The target is the nucleoid-associated protein DRP44_00680 from a candidate division TA06 bacterium, or possibly one domain of it. Its site is mostly helical, with hydrophobic side chains lying among charged and polar ones, and takes in a few loop residues.

Target sequence: MFDDIFKKAKEFKEKLDKMQQELENETFETIVGGGLIKIISNGKGDILSIDIDESLLSPDKKELLSGLIISGLQSSQEKVKHITEEKMKDLQINLPGFPFGYEHN

The starting design is a 91-residue minibinder that meets this site mainly through helices 1 and 3: SEKKERLLELTEALEALAYDFAKEYNNSEDREILVEFIERFFKELKRKVREGKSLSGLEDFLKPDDFPPPFLLFKVFLRAQIDLLEEEVEN

Predicted structure:
């Protein structure tokens, strides 16, 4: 009853913890500006590196550089969303009795 | 009532799990944000349980704008807690 419900909650948390670890190890690249900015991120949303083409490293390119970084970071967050949503689908498929779908008594 | 007391005890245990989940975030600022969210969310949840109210409306805490992509799994965890508690409240 109470113990069964809490046990389900703990088991679900443990599965989400495992998924978080998997996401941390999934790296991906986001490219903007035709290759001028490359951002490496992981599935947890950590920004691991930003590679900036030397052609953007002059005073007259300051606003373009900032805009491309913002665009790249926004695109990176959309990929995190997509990766996370795909992992959630896999979790539901691989975990019969998932709490979201149990019957009422 | 006994059912209400049981639900509050379950809610306290679930709150502890939520703090444990937040500890898995690497960034300390992210952890602080989630801890404050947990405090507000569970304060409102306990209030609804004490008043015998439906847990509907707690979804407002789970609006997409409040959960940028790195926090999506935390949102899923909280949704699951609401679903588990709603089952007990409605039965």
């Amino acid at each position: 009853m109470f113990d069964d419900i809490f046990k389900k909650a703990k088991e679900f948390k443990e599965k989400l913890d495992k998924m978080q670890q998997e996401l941390e190890n999934e790296t991906f690249e986001t490219i903007v500006g035709g290759g001028l900015i490359k951002i490496i991120s992981n599935g947890k949303g950590d920004i691991l590196s930003i590679d900036i083409d030397e052609s953007l490293l002059s005073p007259d390119k300051k606003e373009l550089l900032s805009g491309l970084i913002i665009s790249g970071l926004q695109s990176s967050q959309e990929k995190v969303k997509h990766i996370t949503e795909e992992k959630m689908k896999d979790l539901q498929i691989n975990l019969p009795g998932f709490p979201f779908g149990y019957e009422h008594n | 009532s006994e059912k209400k007391e049981r639900l509050l005890e379950l809610t306290e245990a679930l709150e502890a799990l939520a703090y444990d989940f937040a500890k898995e975030y690497n960034n300390s600022e992210d952890r602080e944000i989630l801890v404050e969210f947990i405090e507000r969310f569970f304060k409102e949840l306990k209030r609804k349980v004490r008043e015998g109210k439906s847990l509907s409306g707690l979804e407002d805490f789970l609006k997409p704008d409040d959960f940028p992509p790195p926090f999506l799994l935390f949102k899923v965890f909280l949704r699951a807690q609401i679903d588990l508690l709603e089952e007990e409240v409605e039965n």

Binding has not been measured, and every structure and outcome here is a computed prediction.

## Variant 1

What does L14E+R79S+L84K do to the starting design? It is predicted to be very harmful, leaving no reliable pose. Binder Leu84, in helix 3, lies against target Ile5, Ala9 and Pro99, and Leu14, in helix 1, grazes target Phe6 and Ala9. Charges probably suit this nonpolar surface poorly. Binder Arg79 has no steady contact to lose.

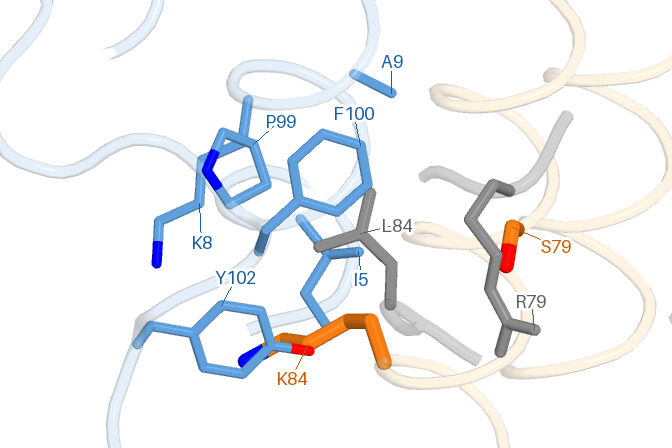
L84K and R79S, laid onto the earlier pose near target Ile5, Ala9 and Pro99, with old side chains gray, new ones orange and target residues blue. Throughout, dashed lines are the polar contacts of just the one model drawn; the description keeps to bonds found in a majority of the models.

## Variant 2

How does D20Y+F21A+L73F fare? Computed binding goes down sharply, and the binder's placement becomes uncertain. Its Leu73, in helix 3, sits among target Met19, Gln20, Leu23, Thr84 and Met88, where a rigid ring may not fit. Alanine probably cannot replace binder Phe21 against target Lys13, Leu16 and Gln20, while binder Asp20 is peripheral.

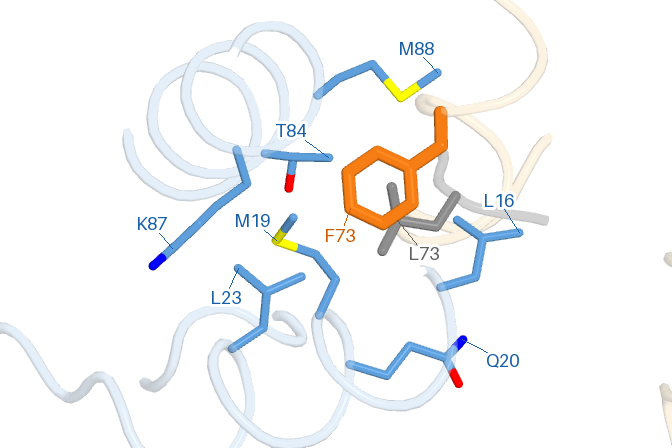
L73F among target Met19, Gln20, Leu23, Thr84 and Met88.

## Variant 3

What follows from R6M+F21M+E88F? This set is predicted to improve binding and becomes the running best. Binder Glu88 touches only target Ile5, whereas Phe88 also covers Met1 and Phe2, plausibly a better match for that greasy patch. Nearby, binder Glu87 gains a salt bridge to target Lys8.

In helix 1, Met6 gives up the arginine's contact with target Met1, and Met21 keeps target Lys13 and Leu16 but loses Gln20. Phe88 is a tempting explanation, but the three substitutions cannot be separated.

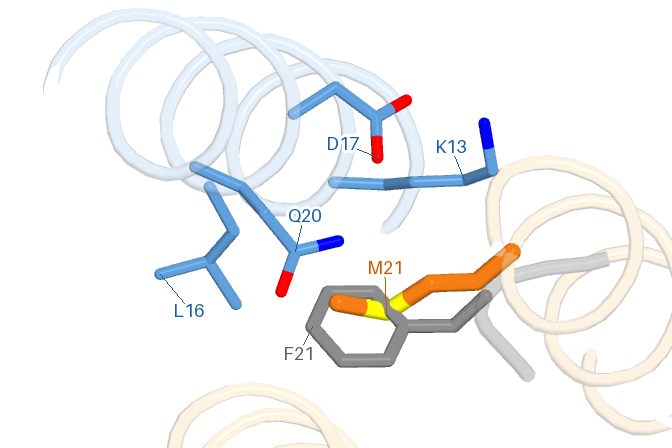
F21M beside target Lys13, Leu16 and Gln20.

## Variant 4

How does helix 1 respond to A13T+M21A+E24R? The variant is predicted to be severely damaging, with no dependable pose. Arginine should relieve the repulsion between binder Glu24 and target Asp17. However, alanine probably forfeits Met21's contacts with target Lys13 and Leu16, and threonine may crowd target Phe6 where the small Ala13 fits.

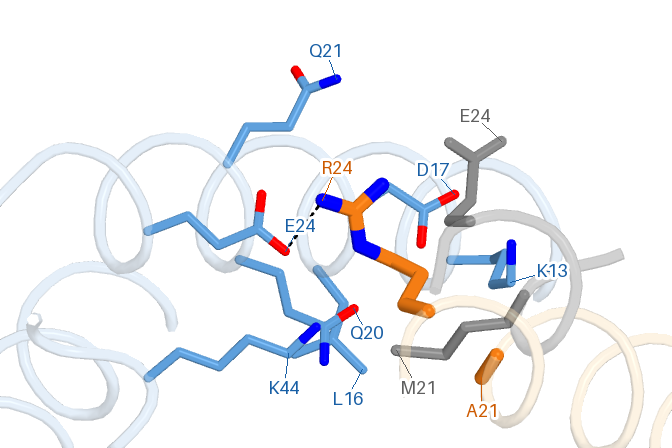
E24R and M21A near target Lys13, Leu16 and Asp17.

## Variant 5

What about Y25I+G57S+D83G? It is predicted to impair binding greatly, and no clear pose emerges. Isoleucine cannot make the hydrogen bond from binder loop residue Tyr25 to target Gln20. Glycine removes the Asp83 side chain from target Phe98 and may loosen helix 3. Binder Gly57, in a loop, has no regular partner.

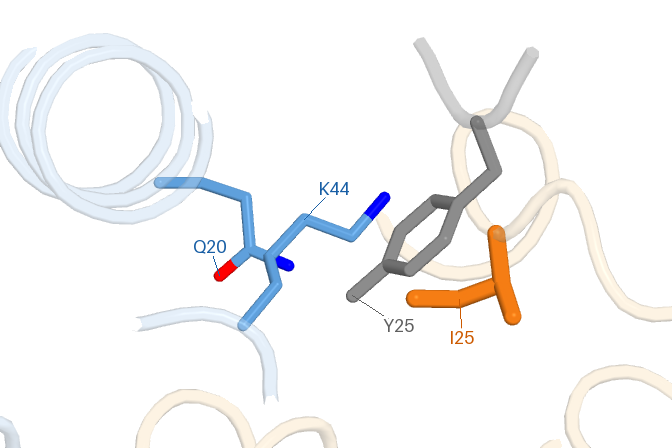
Y25I beside target Gln20 and Lys44.

## Variant 6

Where does M6E+V76I+E87D lead? It is predicted to be tolerated, with little change, so the running best stays. Binder position 6 skims target Phe2 either way. In helix 3, Ile76 keeps target Phe12 and Met88 but loses Leu16 and Tyr102. The shorter Asp87 drops the salt bridge to target Lys8, suggesting that this pairing is dispensable here.

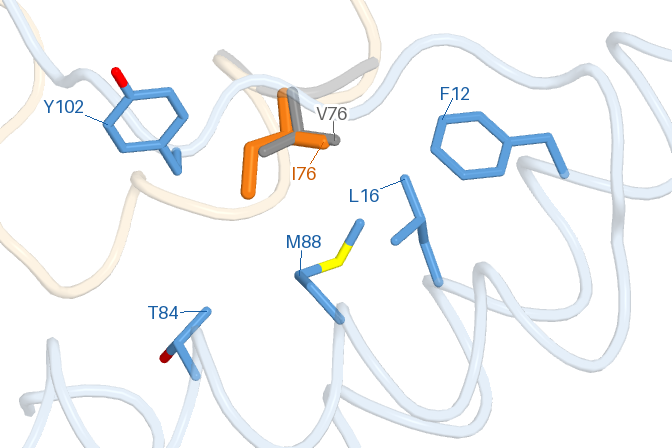
V76I among target Phe12, Leu16, Met88 and Tyr102.

## Variant 7

What do the larger side chains of L14F+V76L+A80V do? The modelled interaction gets stronger, and all three are carried into the running best. Binder Phe14 rests on target Phe6 and Ala9, which leucine only grazes. Leu76 retains target Phe12, Met88 and Tyr102, though not Leu16, and Val80 retains target Phe12 and Phe98.

The added bulk may fill the hydrophobic interface more completely. Hydrogen bonds also appear, from binder Asn26 to target Glu24 and Asp46, along with a backbone bond between binder Glu24 and target Lys44. No single substitution can claim the gain.

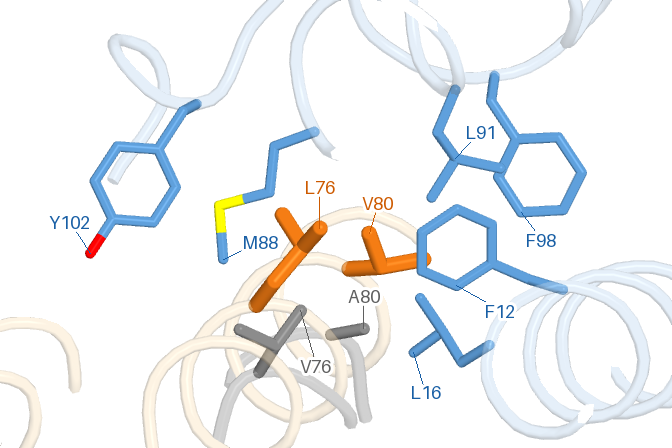
V76L and A80V near target Phe12, Met88, Phe98 and Tyr102.

## Variant 8

How does the site receive L17I+Y25V+F77I? Computed binding falls steeply, without a trustworthy pose. Binder Leu17 contacts target Phe6, Ala9 and Lys13, and Phe77 covers target Phe12, Lys13 and Leu16. Isoleucine branches near the backbone and may reproduce neither shape. Valine also lacks the hydroxyl that Tyr25 offers target Gln20.

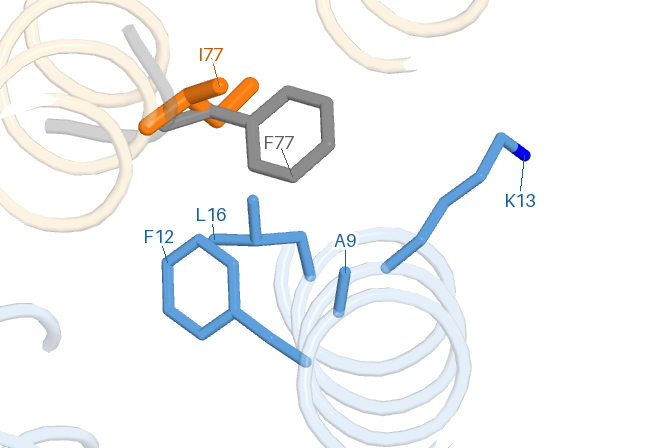
F77I beside target Phe12, Lys13 and Leu16.

## Variant 9

What happens when P69I+P70H+F88Y alters both ends of helix 3? The modelled interaction gets much weaker. Both binder prolines touch target Gln77, and neither replacement does, while Tyr88 loses target Phe2. The hydrogen bonds from binder Glu24 and Asn26 vanish too, so the compact prolines may help seat that region.

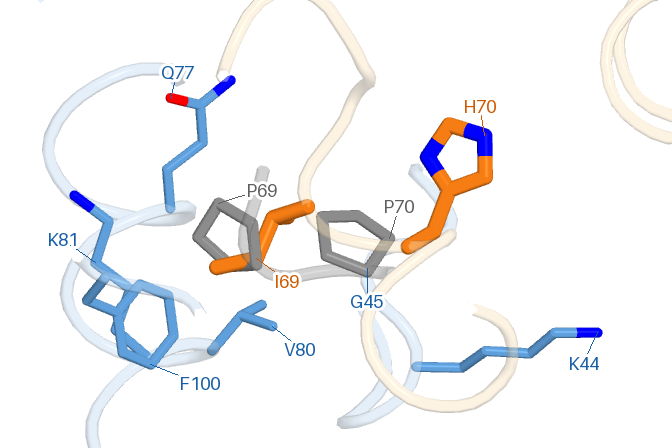
P69I and P70H near target Gly45, Gln77, Val80 and Lys81.

## Variant 10

What would you expect from M6W+A13S+F77W? It is predicted to be highly damaging, and the pose is unresolved. Tryptophan may be too large for binder Phe77's place against target Phe12 and Leu16, and Ser13 brings a polar group toward target Phe6. Binder Met6 has little contact to lose.

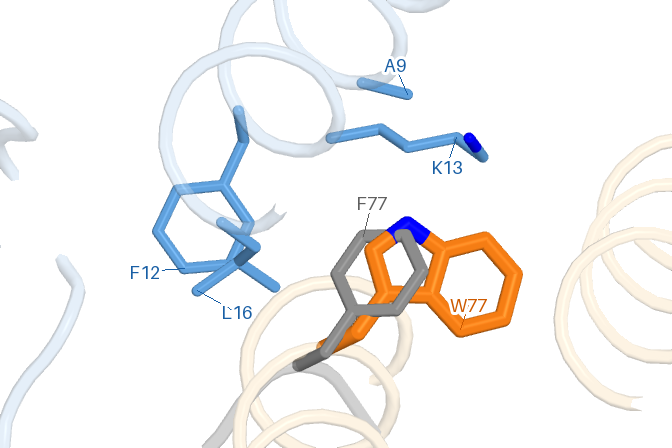
F77W beside target Phe12, Lys13 and Leu16.

## Variant 11

Which way does E9H+L72Y+R79Q go? Computed binding drops a long way. Binder Leu72, in helix 3, touches target Lys81 and Thr84, but tyrosine keeps only Thr84. Its bulk may disturb the seating, since binder Glu24 and Asn26 lose their hydrogen bonds. Binder positions 9 and 79 remain marginal.

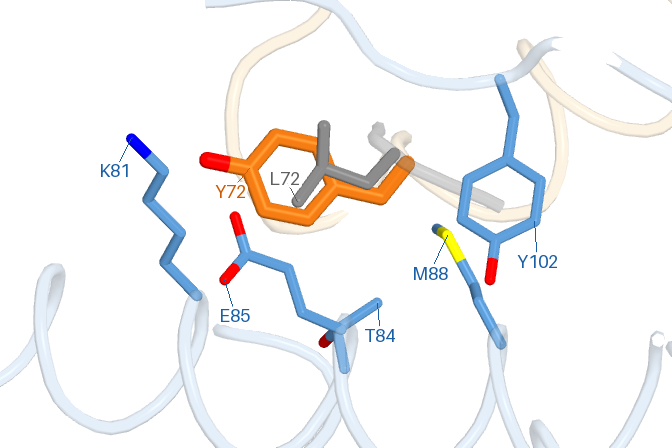
L72Y near target Lys81 and Thr84.

## Variant 12

And L10W+F14L+L73Y? The combination is predicted to be very harmful and yields no credible pose. Binder Leu10, in helix 1, nestles against target Phe2, Ile5 and Phe6. Large rings may overfill both this space and Leu73's, while reverting position 14 probably thins the contact with target Phe6 and Ala9.

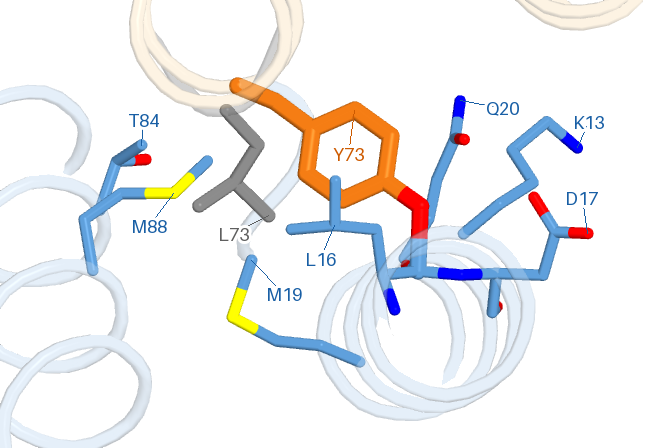
L73Y among target Met19, Gln20, Thr84 and Met88.

## Variant 13

What is the effect of L73H+V80L+N91Q? It is predicted to impair binding severely. Binder His73 hydrogen-bonds to target Gln20 but leaves Thr84 and Met88, and binder Tyr25 loses its own bond to that glutamine. Leu80 loses target Phe98, and the terminal Gln91 leaves target Met1. The new polar contact apparently cannot repay these losses.

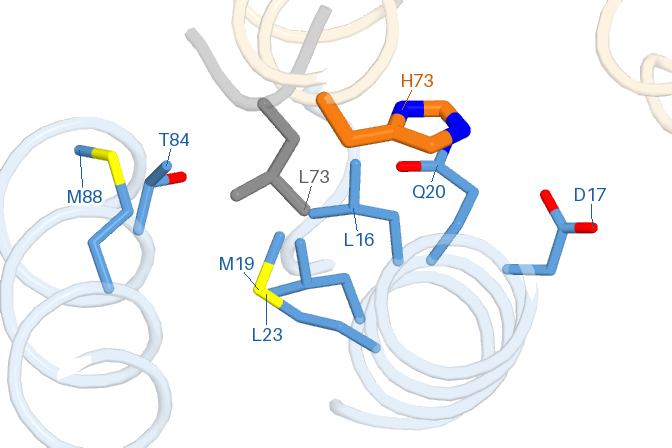
L73H near target Leu16, Met19 and Gln20.

## Variant 14

How does E9L+L10Y+N26D compare? The modelled interaction becomes far weaker, despite new contacts. Binder Leu9 settles on target Phe2, and Tyr10 hydrogen-bonds to the backbone of target Met1 and Phe2 but loses Phe6. In the binder's loop, Asp26 pairs with target Lys44 yet sits near target Glu24, probably turning a hydrogen bond into repulsion.

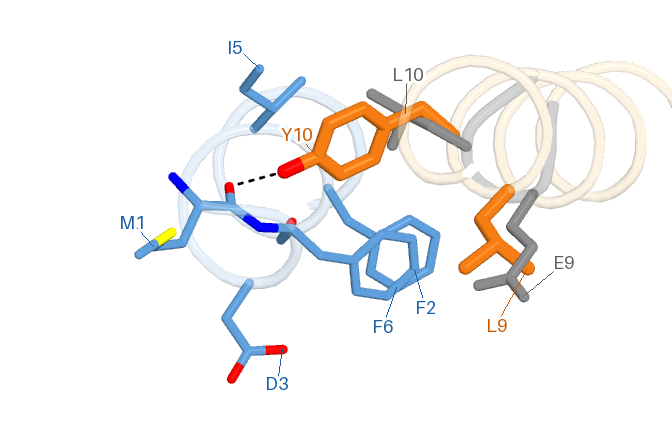
L10Y and E9L beside target Met1, Phe2, Ile5 and Phe6.

## Variant 15

What does P69W+R79V+V80I bring to helix 3? Computed binding goes down markedly. Binder Trp69 trades target Gln77 for Thr84, Val79 reaches target Tyr102, and Ile80 adds target Phe100. These gains do not explain the decline. Tryptophan may displace its neighbours, as binder Pro70 loses target Gln77 and Asn26 loses target Asp46.

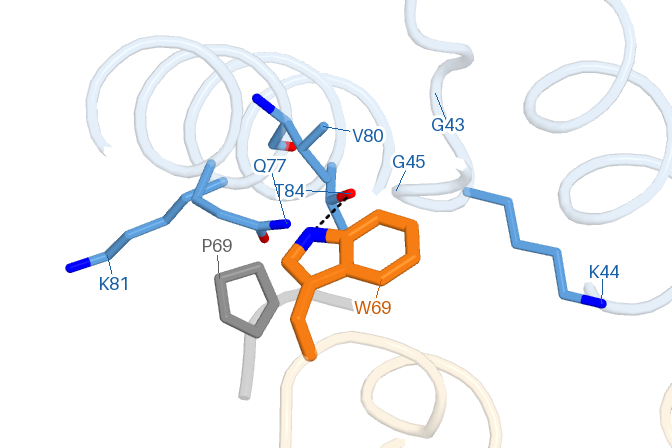
P69W near target Gln77, Val80, Lys81 and Thr84.

## Variant 16

What comes of D20Q+L72I+F88Y? Though chemically modest, it is predicted to be strongly damaging. Binder Gln20 still only brushes target Lys13, Ile72 exchanges target Lys81 for Met88, and binder Glu24 and Asn26 lose their hydrogen bonds. Tyr88 again misses target Phe2, perhaps because its hydroxyl suits that nonpolar patch poorly.

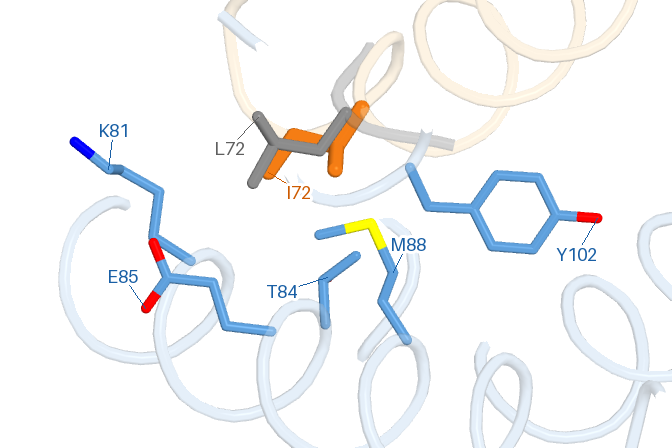
L72I beside target Lys81, Thr84 and Met88.

## Variant 17

How does the interface take L10F+L73D+R79E? The set is predicted to be very harmful, with no convincing pose. Aspartate at binder position 73 would put a charge beside target Met19 and Met88, probably at a high cost in lost hydration. Phe10 may crowd target Phe2 and Phe6, whereas binder Arg79 scarcely reaches the target.

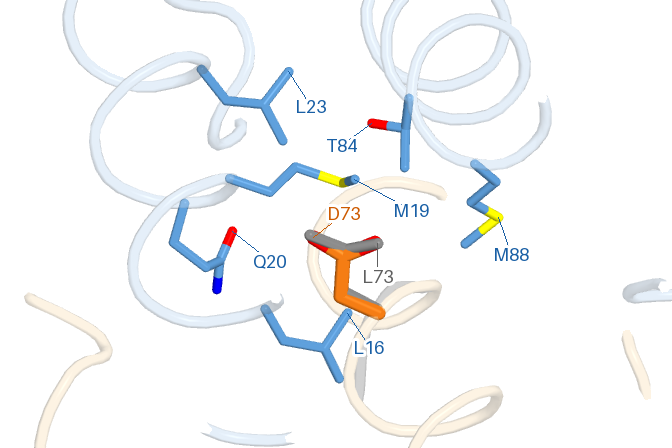
L73D, laid onto the earlier pose among target Met19, Gln20, Thr84 and Met88.

## Variant 18

What about a positive charge there, in L73R+F88W+N91K? Computed binding plunges, and the binder cannot be placed reliably. Arginine seems ill suited to Leu73's largely nonpolar surroundings. Trp88 and Lys91 may also upset the binder's contacts around target Met1.

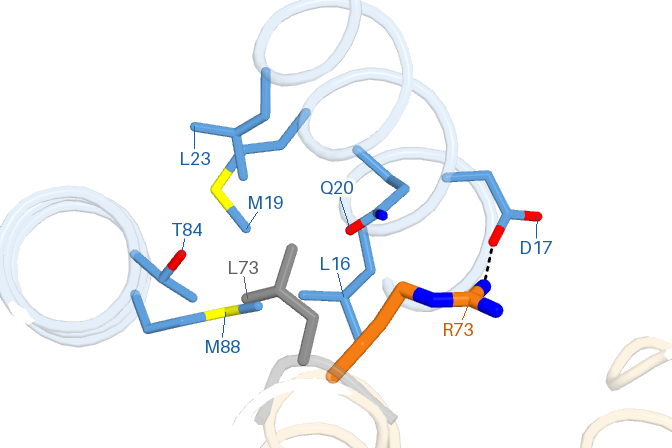
L73R among target Met19, Gln20, Thr84 and Met88.

## Variant 19

How does that arginine fare within F14M+L73R+R79F? The modelled interaction is much weaker than the running best's, and the pose moves. Binder Arg73 forms a salt bridge with target Asp17 but abandons Thr84 and Met88. Phe79 gains the target stretch around Phe98, while Met14 only skims target Ile5, Phe6 and Ala9. Hydrogen bonds from binder Glu24, Tyr25 and Asn26 are lost, suggesting that the new contacts come at the expense of the original fit.

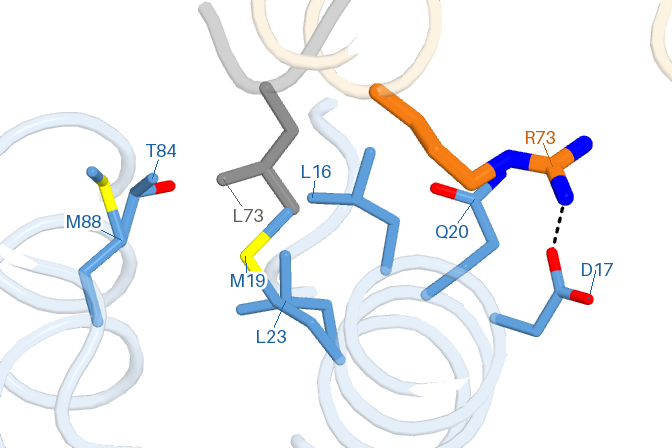
L73R near target Leu16, Asp17 and Gln20.

## What the target wants

The best design carries R6M+F21M+E88F and L14F+V76L+A80V. It is predicted to bind far better than the start, with a confidently modelled interface.

Final sequence: SEKKEMLLELTEAFEALAYDMAKEYNNSEDREILVEFIERFFKELKRKVREGKSLSGLEDFLKPDDFPPPFLLFKLFLRVQIDLLEEFVEN

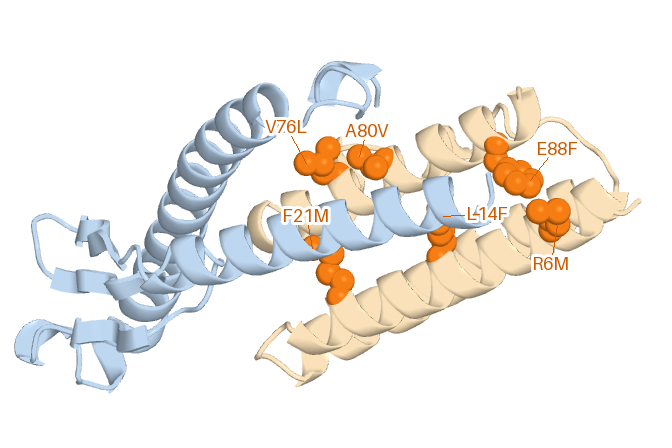
The final complex, with the target pale blue, the binder pale orange and side chains that differ from the start as orange spheres.

The predictions favor a closely fitted hydrophobic face, although grouped substitutions make each position's preference an inference. On binder helix 1, Leu10, Ala13, Phe14 and Leu17 gather around target Phe6, and Met21 meets target Leu16. On helix 3, Leu73 spans target Met19 and Met88, while Leu76, Phe77 and Val80 surround target Phe12. Binder Leu84 and Phe88 cover target Ile5.

Beside this face, the predictions favor compact Pro69 and Pro70 at target Gln77, Leu72 at target Lys81, and neutral hydrogen-bonding side chains at binder Tyr25 and Asn26. They disfavor rings at binder positions 10 and 73, charges at 14, 73 and 84, alanine at 21, and enlarging Phe77, Val80 or Phe88. Added bulk or a new polar bond appears worthwhile only where the surrounding fit is preserved.